# Tuning a helical minibinder against YrbL

The target was the PhoP regulatory network protein YrbL from Loktanella salsilacus: MKTAPVISVSHLNWISKGYQRLVFIHPNDDKKILKVSYNGEMTDKLLRNAPIADRSNNRHVSREHHVYKKNTRLLAMHPFDAPIPHFFGTIETDIGNADVYEGLFRQDRSKLGLTLEQVILRDLMGRKTLADLNSFVARLDSWNIPVTDLNAKNIAYGFRGNKRVFVLVDGFGDYRRLPLASWSRRIRLQRTSMAYSEIANRLGFVWESNARLFRF

The starting design was a 71-residue minibinder: MTPEERLEALQRALREAFREAREAYDEAMAELAAQGLPDEEAERRDDELFRQHMRAIRRALRQFYADLEAD

Structure prediction before any mutation:
């Protein structure tokens, strides 16, 4: 690859903060976001001024990249059905390396899509939105995606073109060294069912484990 | 009461509020079904009851978060 210009984000406000990452709207493409990694021990001042080399030690990022490698074919064949954001590679920024993802935004692209928790708390769950949530369950079931933190705060409801969809925006990837333990379909379905049951308990849904869907 | 015991009590209250909302919703849906309304009217009333249920869920969650902040 030819050299790419260093993208300046140090002057921008981050729009979200996740586990060891800051999220920015891509300054040159408002359909994308940048996730910039930082060390968990860094101060806000140090983070803003940290050299690029000091920002490179992120196993979480590496494990996400592996998920995209394992799903390359499905992402190419079924791009609108992807239950995770599209990934566009890693770039250099003035505060460190950043992964470039599809932005799941509200209709106003200046804001990230609501999380499932926020959808409920803002009285936005109707029958159509419930159907969209159950579409997400089915889509995640059909893809080869190990989940590590499937919860209501990591499921975003945002626009992909003119259609609003639920997407798992964080909490996927293989945190464990399980070279012999495959992420078999049975194991993935067991883990997601446990996570969906917890979501249901916390938010007042009913998780129907045999049918693999939420209801009220 | 310890902080852990208080959290558990608040979580139990939330689960009870969810259970009460579920019972009320199930009862209302059974009453709707018994009326034998035309399909269009039944769908409209179904959506109305679903929205009422979702408001009950939201009220329970808001109360839980408010109680969590109080102490």
């Amino acid at each position: 690859m030819k050299t790419a210009p260093v993208i300046s984000v140090s002057h921008l406000n981050w729009i979200s903060k996740g586990y060891q990452r800051l999220v920015f709207i891509h300054p040159n493409d408002d359909k994308k976001i940048l996730k910039v990694s930082y060390n968990g021990e860094m101060t806000d001042k140090l983070l803003r001024n940290a050299p690029i080399a000091d920002r490179s030690n992120n196993r979480h990022v590496s494990r996400e990249h592996h998920v995209y490698k394992k799903n390359t074919r499905l992402l190419a064949m079924h791009p609108f059905d992807a239950p995770i954001p599209h990934f566009f590679g890693t770039i250099e920024t003035d505060i460190g390396n950043a992964d470039v993802y599809e932005g799941l935004f509200r209709q106003d692209r200046s804001k990230l899509g609501l999380t499932l928790e926020q959808v409920i708390l803002r009285d936005l769950m109707g029958r159509k939105t419930l159907a969209d949530l159950n579409s997400f369950v089915a889509r995640l079931d059909s893809w080869n995606i190990p989940v590590t933190d499937l919860n209501a705060k990591n499921i975003a409801y945002g626009f992909r073109g003119n259609k609003r969809v639920f997407v798992l925006v964080d909490g996927f990837g293989d945190y464990r060294r399980l070279p012999l333990a495959s992420w078999s379909r049975r194991i993935r379905l067991q883990r997601t069912s446990m996570a969906y049951s917890e979501i249901a308990n916390r938010l007042g849904f009913v998780w129907e484990s045999n049918a693999r869907l939420f209801r009220f | 009461m310890t902080p852990e015991e208080r959290l558990e009590a608040l979580q139990r209250a939330l689960r009870e509020a969810f259970r009460e909302a579920r019972e009320a919703y199930d009862e209302a849906m059974a009453e709707l079904a018994a009326q034998g309304l035309p399909d269009e009217e039944a769908e409209r009333r179904d959506d109305e009851l679903f929205r009422q249920h979702m408001r009950a869920i939201r009220r329970a969650l808001r109360q839980f978060y408010a109680d969590l902040e109080a102490d």

The site on the target combined a helical stretch bearing E117 and L121, a loop running through D123 and M125 toward R127, and a patch formed by R202, L203, G204, V206 and the terminal F216. The binder met it with two helices, the first presenting F18, R22 and Y25, the second a face extending from D46 to Y65.

Every structure and effect described here was computed from models of the interface, and none was measured. Each mutant was compared with the reference, meaning the best design up to that point, initially the starting one.

## 1. D46->S + R58->K

Following D46->S + R58->K, the binder was predicted to bind less tightly than the reference. On helix 2, D46 had formed a salt bridge with target R127, while R58 lay against target L121 and D123. The mutant could not be placed reliably. Serine lacks the charge for that bridge, and lysine lacks arginine's broad, flat tip, so either could have been responsible.

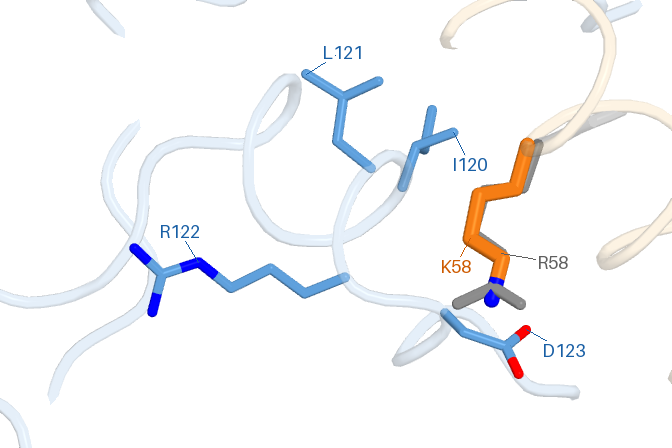
R58->K near target L121 and D123, with the old side chain gray, the new one orange and target residues blue. The close-ups each come from a single predicted structure, whose polar contacts are dashed; the description keeps to bonds found in a majority of the models.

## 2. M54->L + R58->K

Binding was evaluated for M54->L + R58->K, which greatly hurt the predicted interaction. M54, midway along helix 2, had rested on target M125 and F216. Again no dependable pose emerged. R58->K was common to both mutants, which cast suspicion on lysine without isolating its effect.

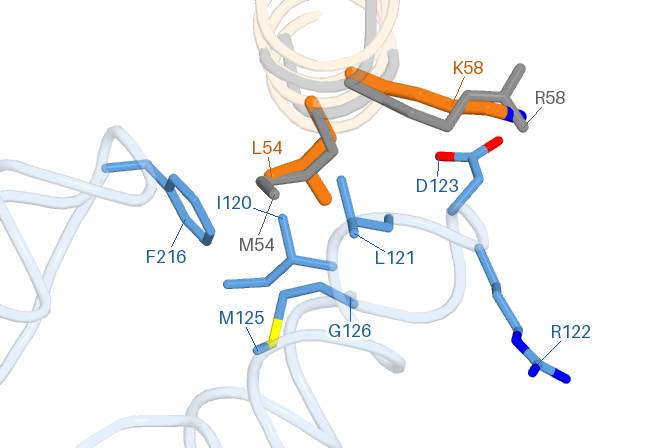
M54->L + R58->K with target L121, D123, M125 and F216.

## 3. R22->E

Next came R22->E, and the result was a much looser binder in the model. From helix 1, R22 had lain across target V206 and F216 and hydrogen-bonded to the backbone of F216. The mutant's position was uncertain. Glutamate is shorter, cannot donate that bond, and may have been repelled by the target's terminal carboxylate.

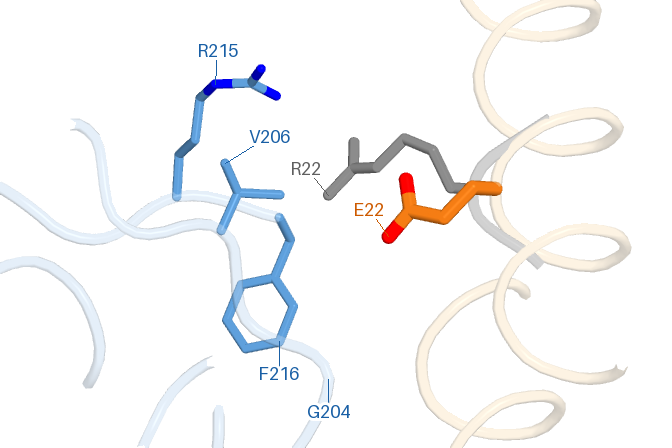
R22->E laid onto the earlier design's pose, beside target G204, V206, R215 and F216.

## 4. R55->H + R62->Y

Within the binder, R55->H + R62->Y left the predicted affinity about the same. Both helix 2 arginines had only grazed the target. H55 now hydrogen-bonded to target D123, and Y62 leaned on target L121 and bonded to its backbone. Binder D47 also gained a salt bridge with target R127. These additions brought no clear benefit, perhaps because exposed polar groups pair just as well with water, and the reference stayed.

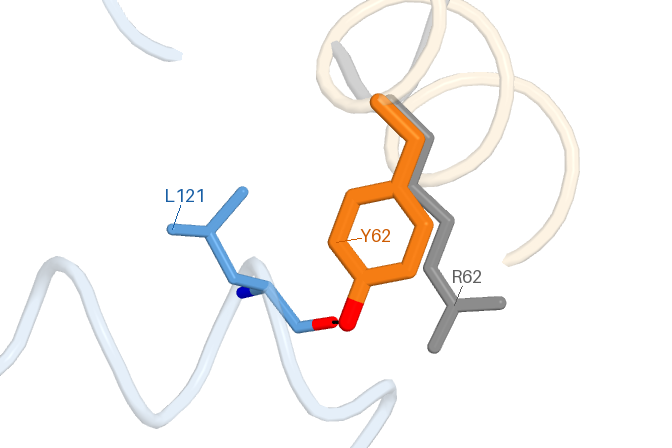
R62->Y next to target L121.

## 5. L61->F

From what the model said, L61->F likely diminished binding severely. L61, on helix 2, had nestled between target L121 and L203, and the mutant had no trustworthy pose. Phenylalanine is also hydrophobic, so the probable problem was shape: a rigid ring in a space suited to leucine.

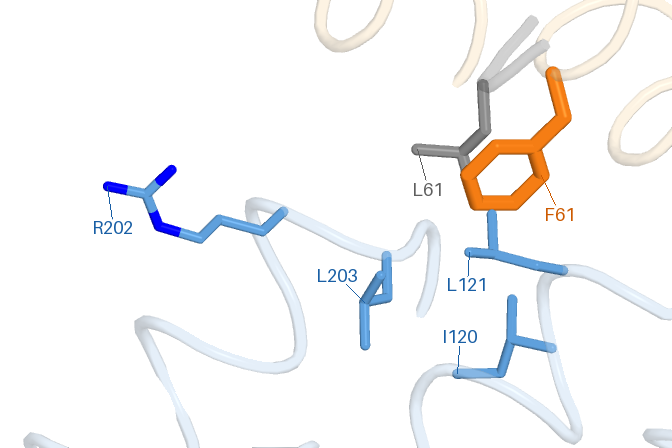
L61->F among target I120, L121, R202 and L203.

## 6. R55->D

The binder carrying R55->D underperformed the reference in predicted binding. R55 had merely brushed target D123, yet the mutant could not be docked with confidence. Since histidine had been tolerated here in mutant 4, the likelier cause was a negative charge facing D123, more than the loss of arginine.

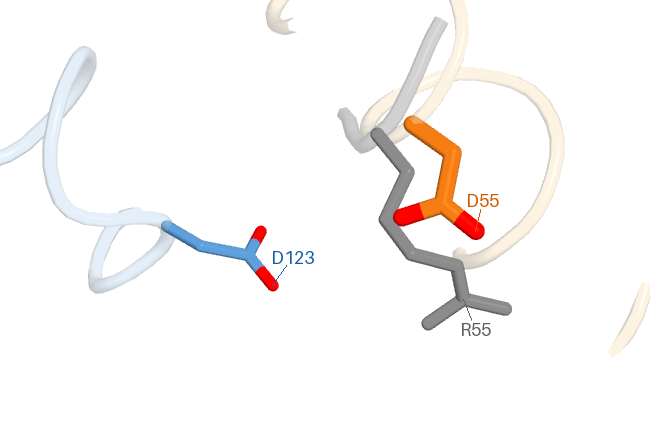
R55->D next to target D123.

## 7. D26->Q

With D26->Q, the binder was expected to bind more tightly. D26, on helix 1, had made no lasting contact, and Q26 only just reached target R215. So faint a touch did not explain the gain, though removing a negative charge near the target's terminal carboxylate may have helped. This mutant became the reference.

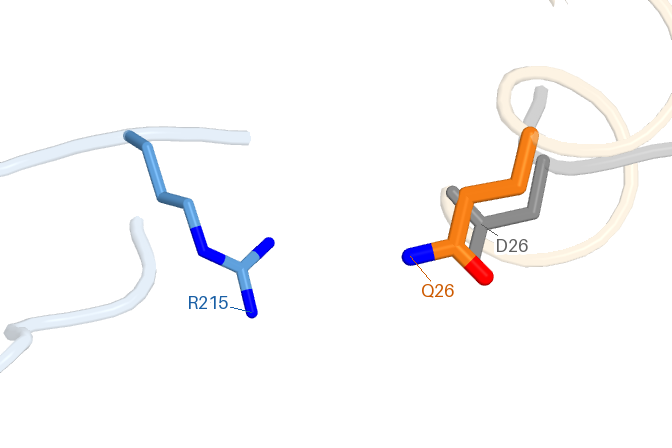
D26->Q near target R215.

## 8. M54->L + R62->I

Evaluation of M54->L + R62->I showed a large gain in predicted binding. L54 kept methionine's contacts with target M125 and F216, and I62 lightly touched target L121, where R62 had no stable partner in the reference. Around target R127, binder D47 gained a salt bridge and binder Y25 lost a hydrogen bond.

Leucine is less flexible than methionine, and isoleucine suits a nonpolar neighbor, but the credit could not be divided. The result did show that L54 was acceptable alongside R58, adding to the suspicion of lysine in mutant 2. Both substitutions were carried forward.

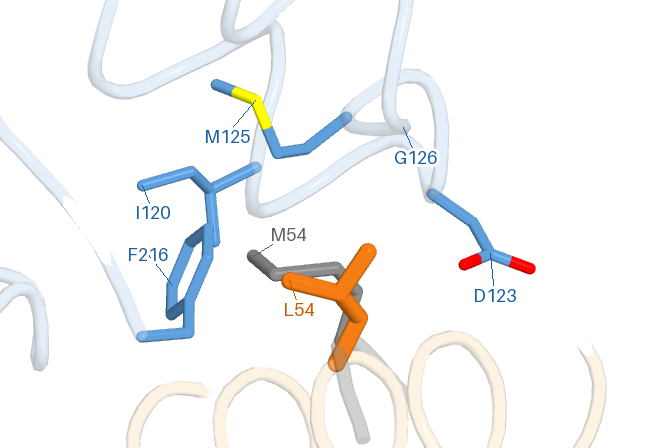
M54->L with target I120, D123, M125, G126 and F216.

## 9. Y25->N + Y65->R

The pair Y25->N + Y65->R gave a far looser predicted binder than the new reference. Y25, on helix 1, had packed against target F216, while Y65, late in helix 2, hydrogen-bonded to target E117 and covered L121. No convincing complex was obtained. Arginine could in principle pair with E117, whereas asparagine offers little surface to F216, making position 25 a plausible but unproven culprit.

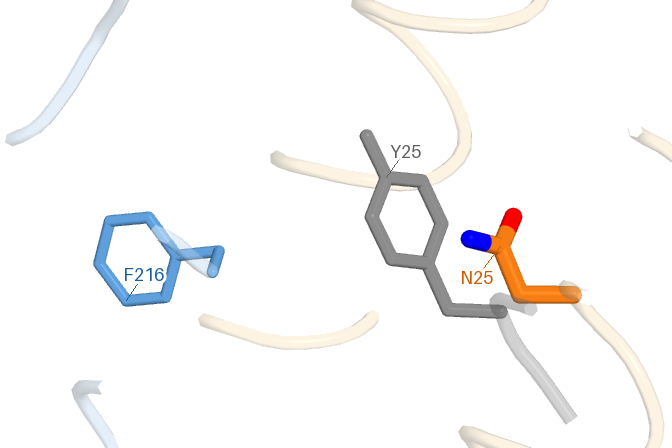
Y25->N laid onto the earlier design's pose, beside target F216.

## 10. L54->A + Y65->L

The L54->A + Y65->L change did not appreciably alter the computed affinity. A54 still touched target F216 but no longer M125, and L65 kept target L121 while giving up the bond to E117. Binder Y25 left F216 and bonded to target R127, displacing or simply replacing the salt bridge from binder D47. Binder R55 settled against target D123, and binder I57 against F216.

This rearrangement may have offset the losses. Evidently the model required neither bulk at 54 nor tyrosine at 65, but the reference was kept.

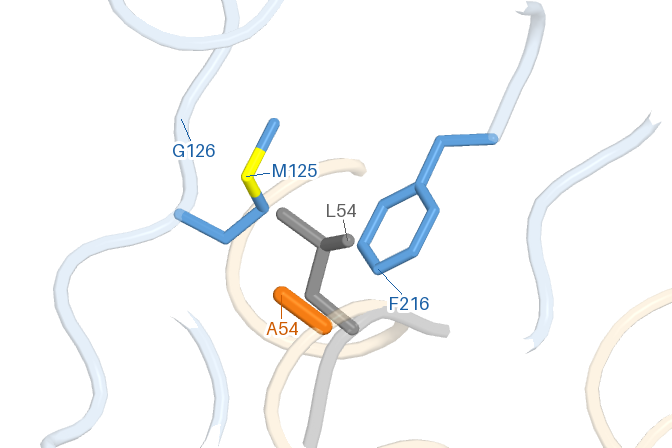
L54->A with target M125, G126 and F216.

## 11. D46->A + H53->Y

According to the model, D46->A + H53->Y likely weakened binding a great deal. Both sat on helix 2, D46 pairing with target R127 and H53 resting on target F216, and the mutant found no reliable placement. As in mutant 1, the acid at 46 was gone, although the larger tyrosine might also have crowded F216.

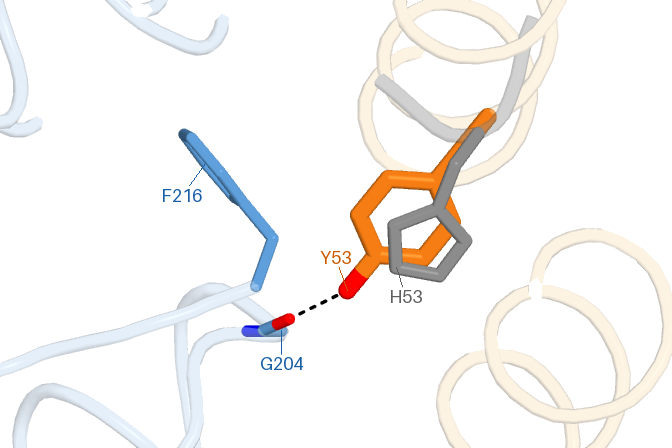
H53->Y near target G204 and F216.

## 12. I57->V + R58->P

Carrying I57->V + R58->P, the binder fell behind the reference in predicted binding. On helix 2, I57 had covered target G204, whereas V57 contacted F216. P58 still touched target L121 and D123 but lacked arginine's hydrogen bond to the L121 backbone.

Elsewhere, binder D47, H53 and Y65 lost their interactions with target R127, F216 and E117, respectively. Binder Y25 bonded to R127, and binder R22 reached F216 but approached the like-charged target R215. Such widespread shifts would fit proline distorting the helix, though valine's share remained unknown.

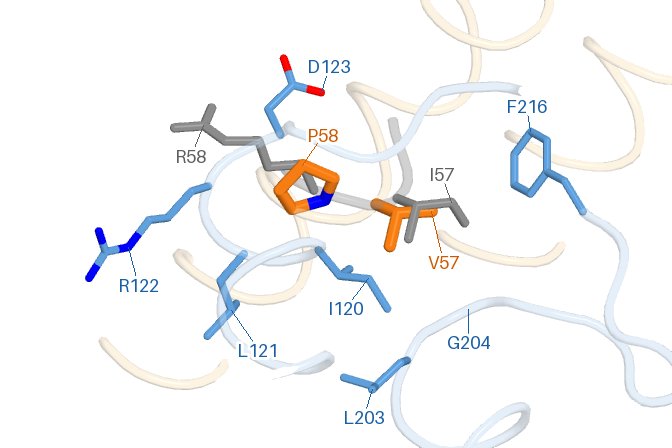
I57->V + R58->P with target L121, D123, G204 and F216.

## 13. R22->L + Y25->S

After R22->L + Y25->S, the binder was predicted to bind much less tightly. In the reference, these helix 1 residues had rested on target V206 and F216, respectively. The mutant's pose was unresolved. Leucine cannot hydrogen-bond through its side chain and serine has no ring, so this echoed mutants 3 and 9 without separating the two effects.

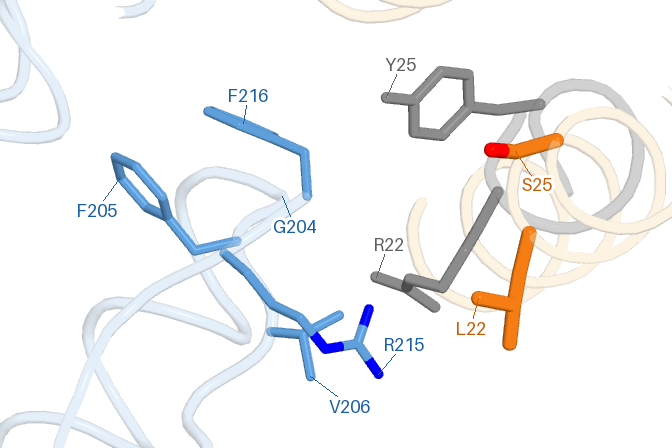
R22->L + Y25->S laid onto the earlier design's pose, near target G204, V206, R215 and F216.

## 14. I57->W

When I57->W was evaluated, it sharply reduced predicted binding. I57 had sat directly on target G204, and the mutant yielded no credible pose. Glycine lets a partner come close to the target's backbone, which probably left too little room for tryptophan.

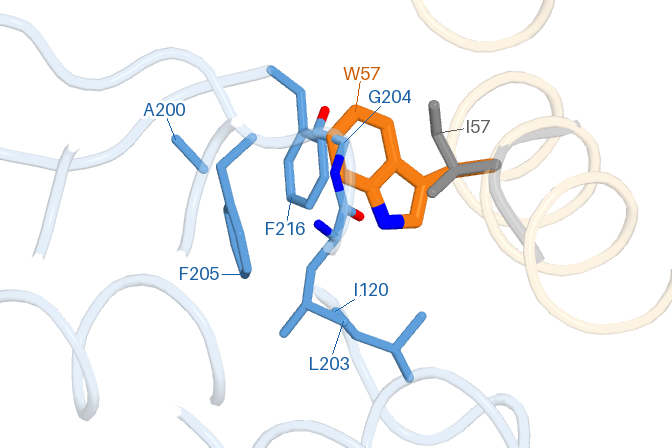
I57->W laid onto the earlier design's pose, among target I120, L203, G204 and F216.

## 15. L14->R + Y65->H

With L14->R + Y65->H, the result was a tighter predicted binder than the reference. On helix 1, L14 had scarcely reached target R202, while R14 packed against it despite their shared charge. H65 preserved tyrosine's hydrogen bond to target E117 and its contact with L121. Arginines can stack against each other, which may have helped, but neither substitution was tested alone. Both were kept.

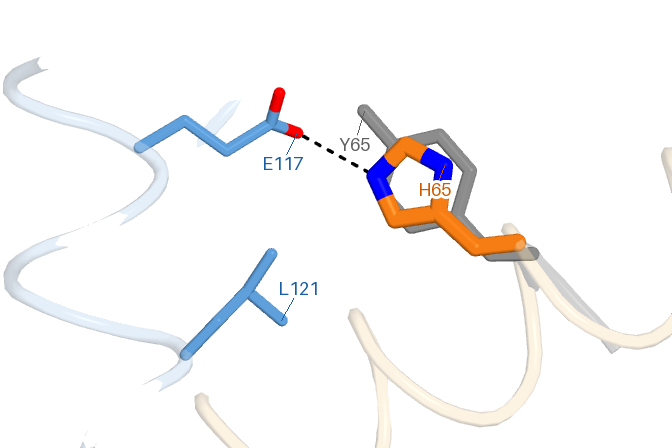
Y65->H beside target E117 and L121.

## What the target wanted from a binder

The best design combined L14->R + D26->Q + M54->L + R62->I + Y65->H. It had a confidently modeled interface and far stronger predicted binding than the start.

Its sequence was: MTPEERLEALQRARREAFREAREAYQEAMAELAAQGLPDEEAERRDDELFRQHLRAIRRALIQFHADLEAD

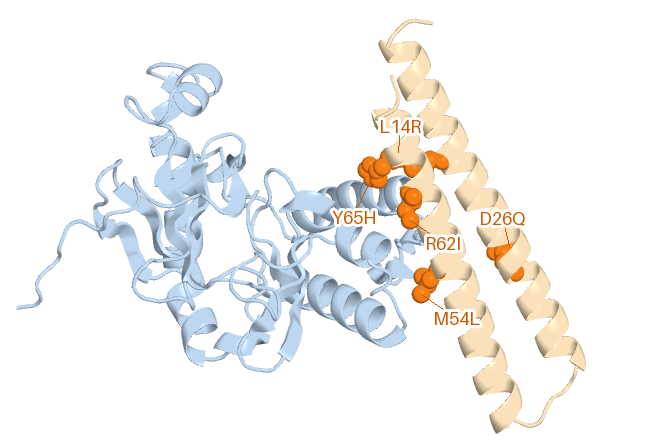
The whole final complex, with the target pale blue, the binder pale orange and side chains that differ from the start as orange spheres.

The predictions favored a closely fitted, largely nonpolar core. Binder Y25, F50, H53 and L54 surrounded target F216, F18 covered target R202 through G204, I57 lay on G204, and L61 met target I120 and L203. F18 and F50 were never varied, so their importance was inferred from contacts alone. Positions 57 and 61 appeared to need medium-sized aliphatic side chains.

Around that core, the models favored acids at binder 46 and 47 facing target R127, and arginines at 22 and 58, combining packing with hydrogen bonds to the target's backbone. Position 26 did better with glutamine than aspartate. Positions 54 and 65 were more forgiving, with leucine and histidine in the best design, alongside arginine at 14 and isoleucine at 62.

The clearest things to avoid, by these predictions, were large aromatics at 57 or 61 and acids at 22 or 55. Small polar residues at 25, loss of the acid at 46, and lysine or proline at 58 also looked unfavorable, though each was seen only together with another substitution.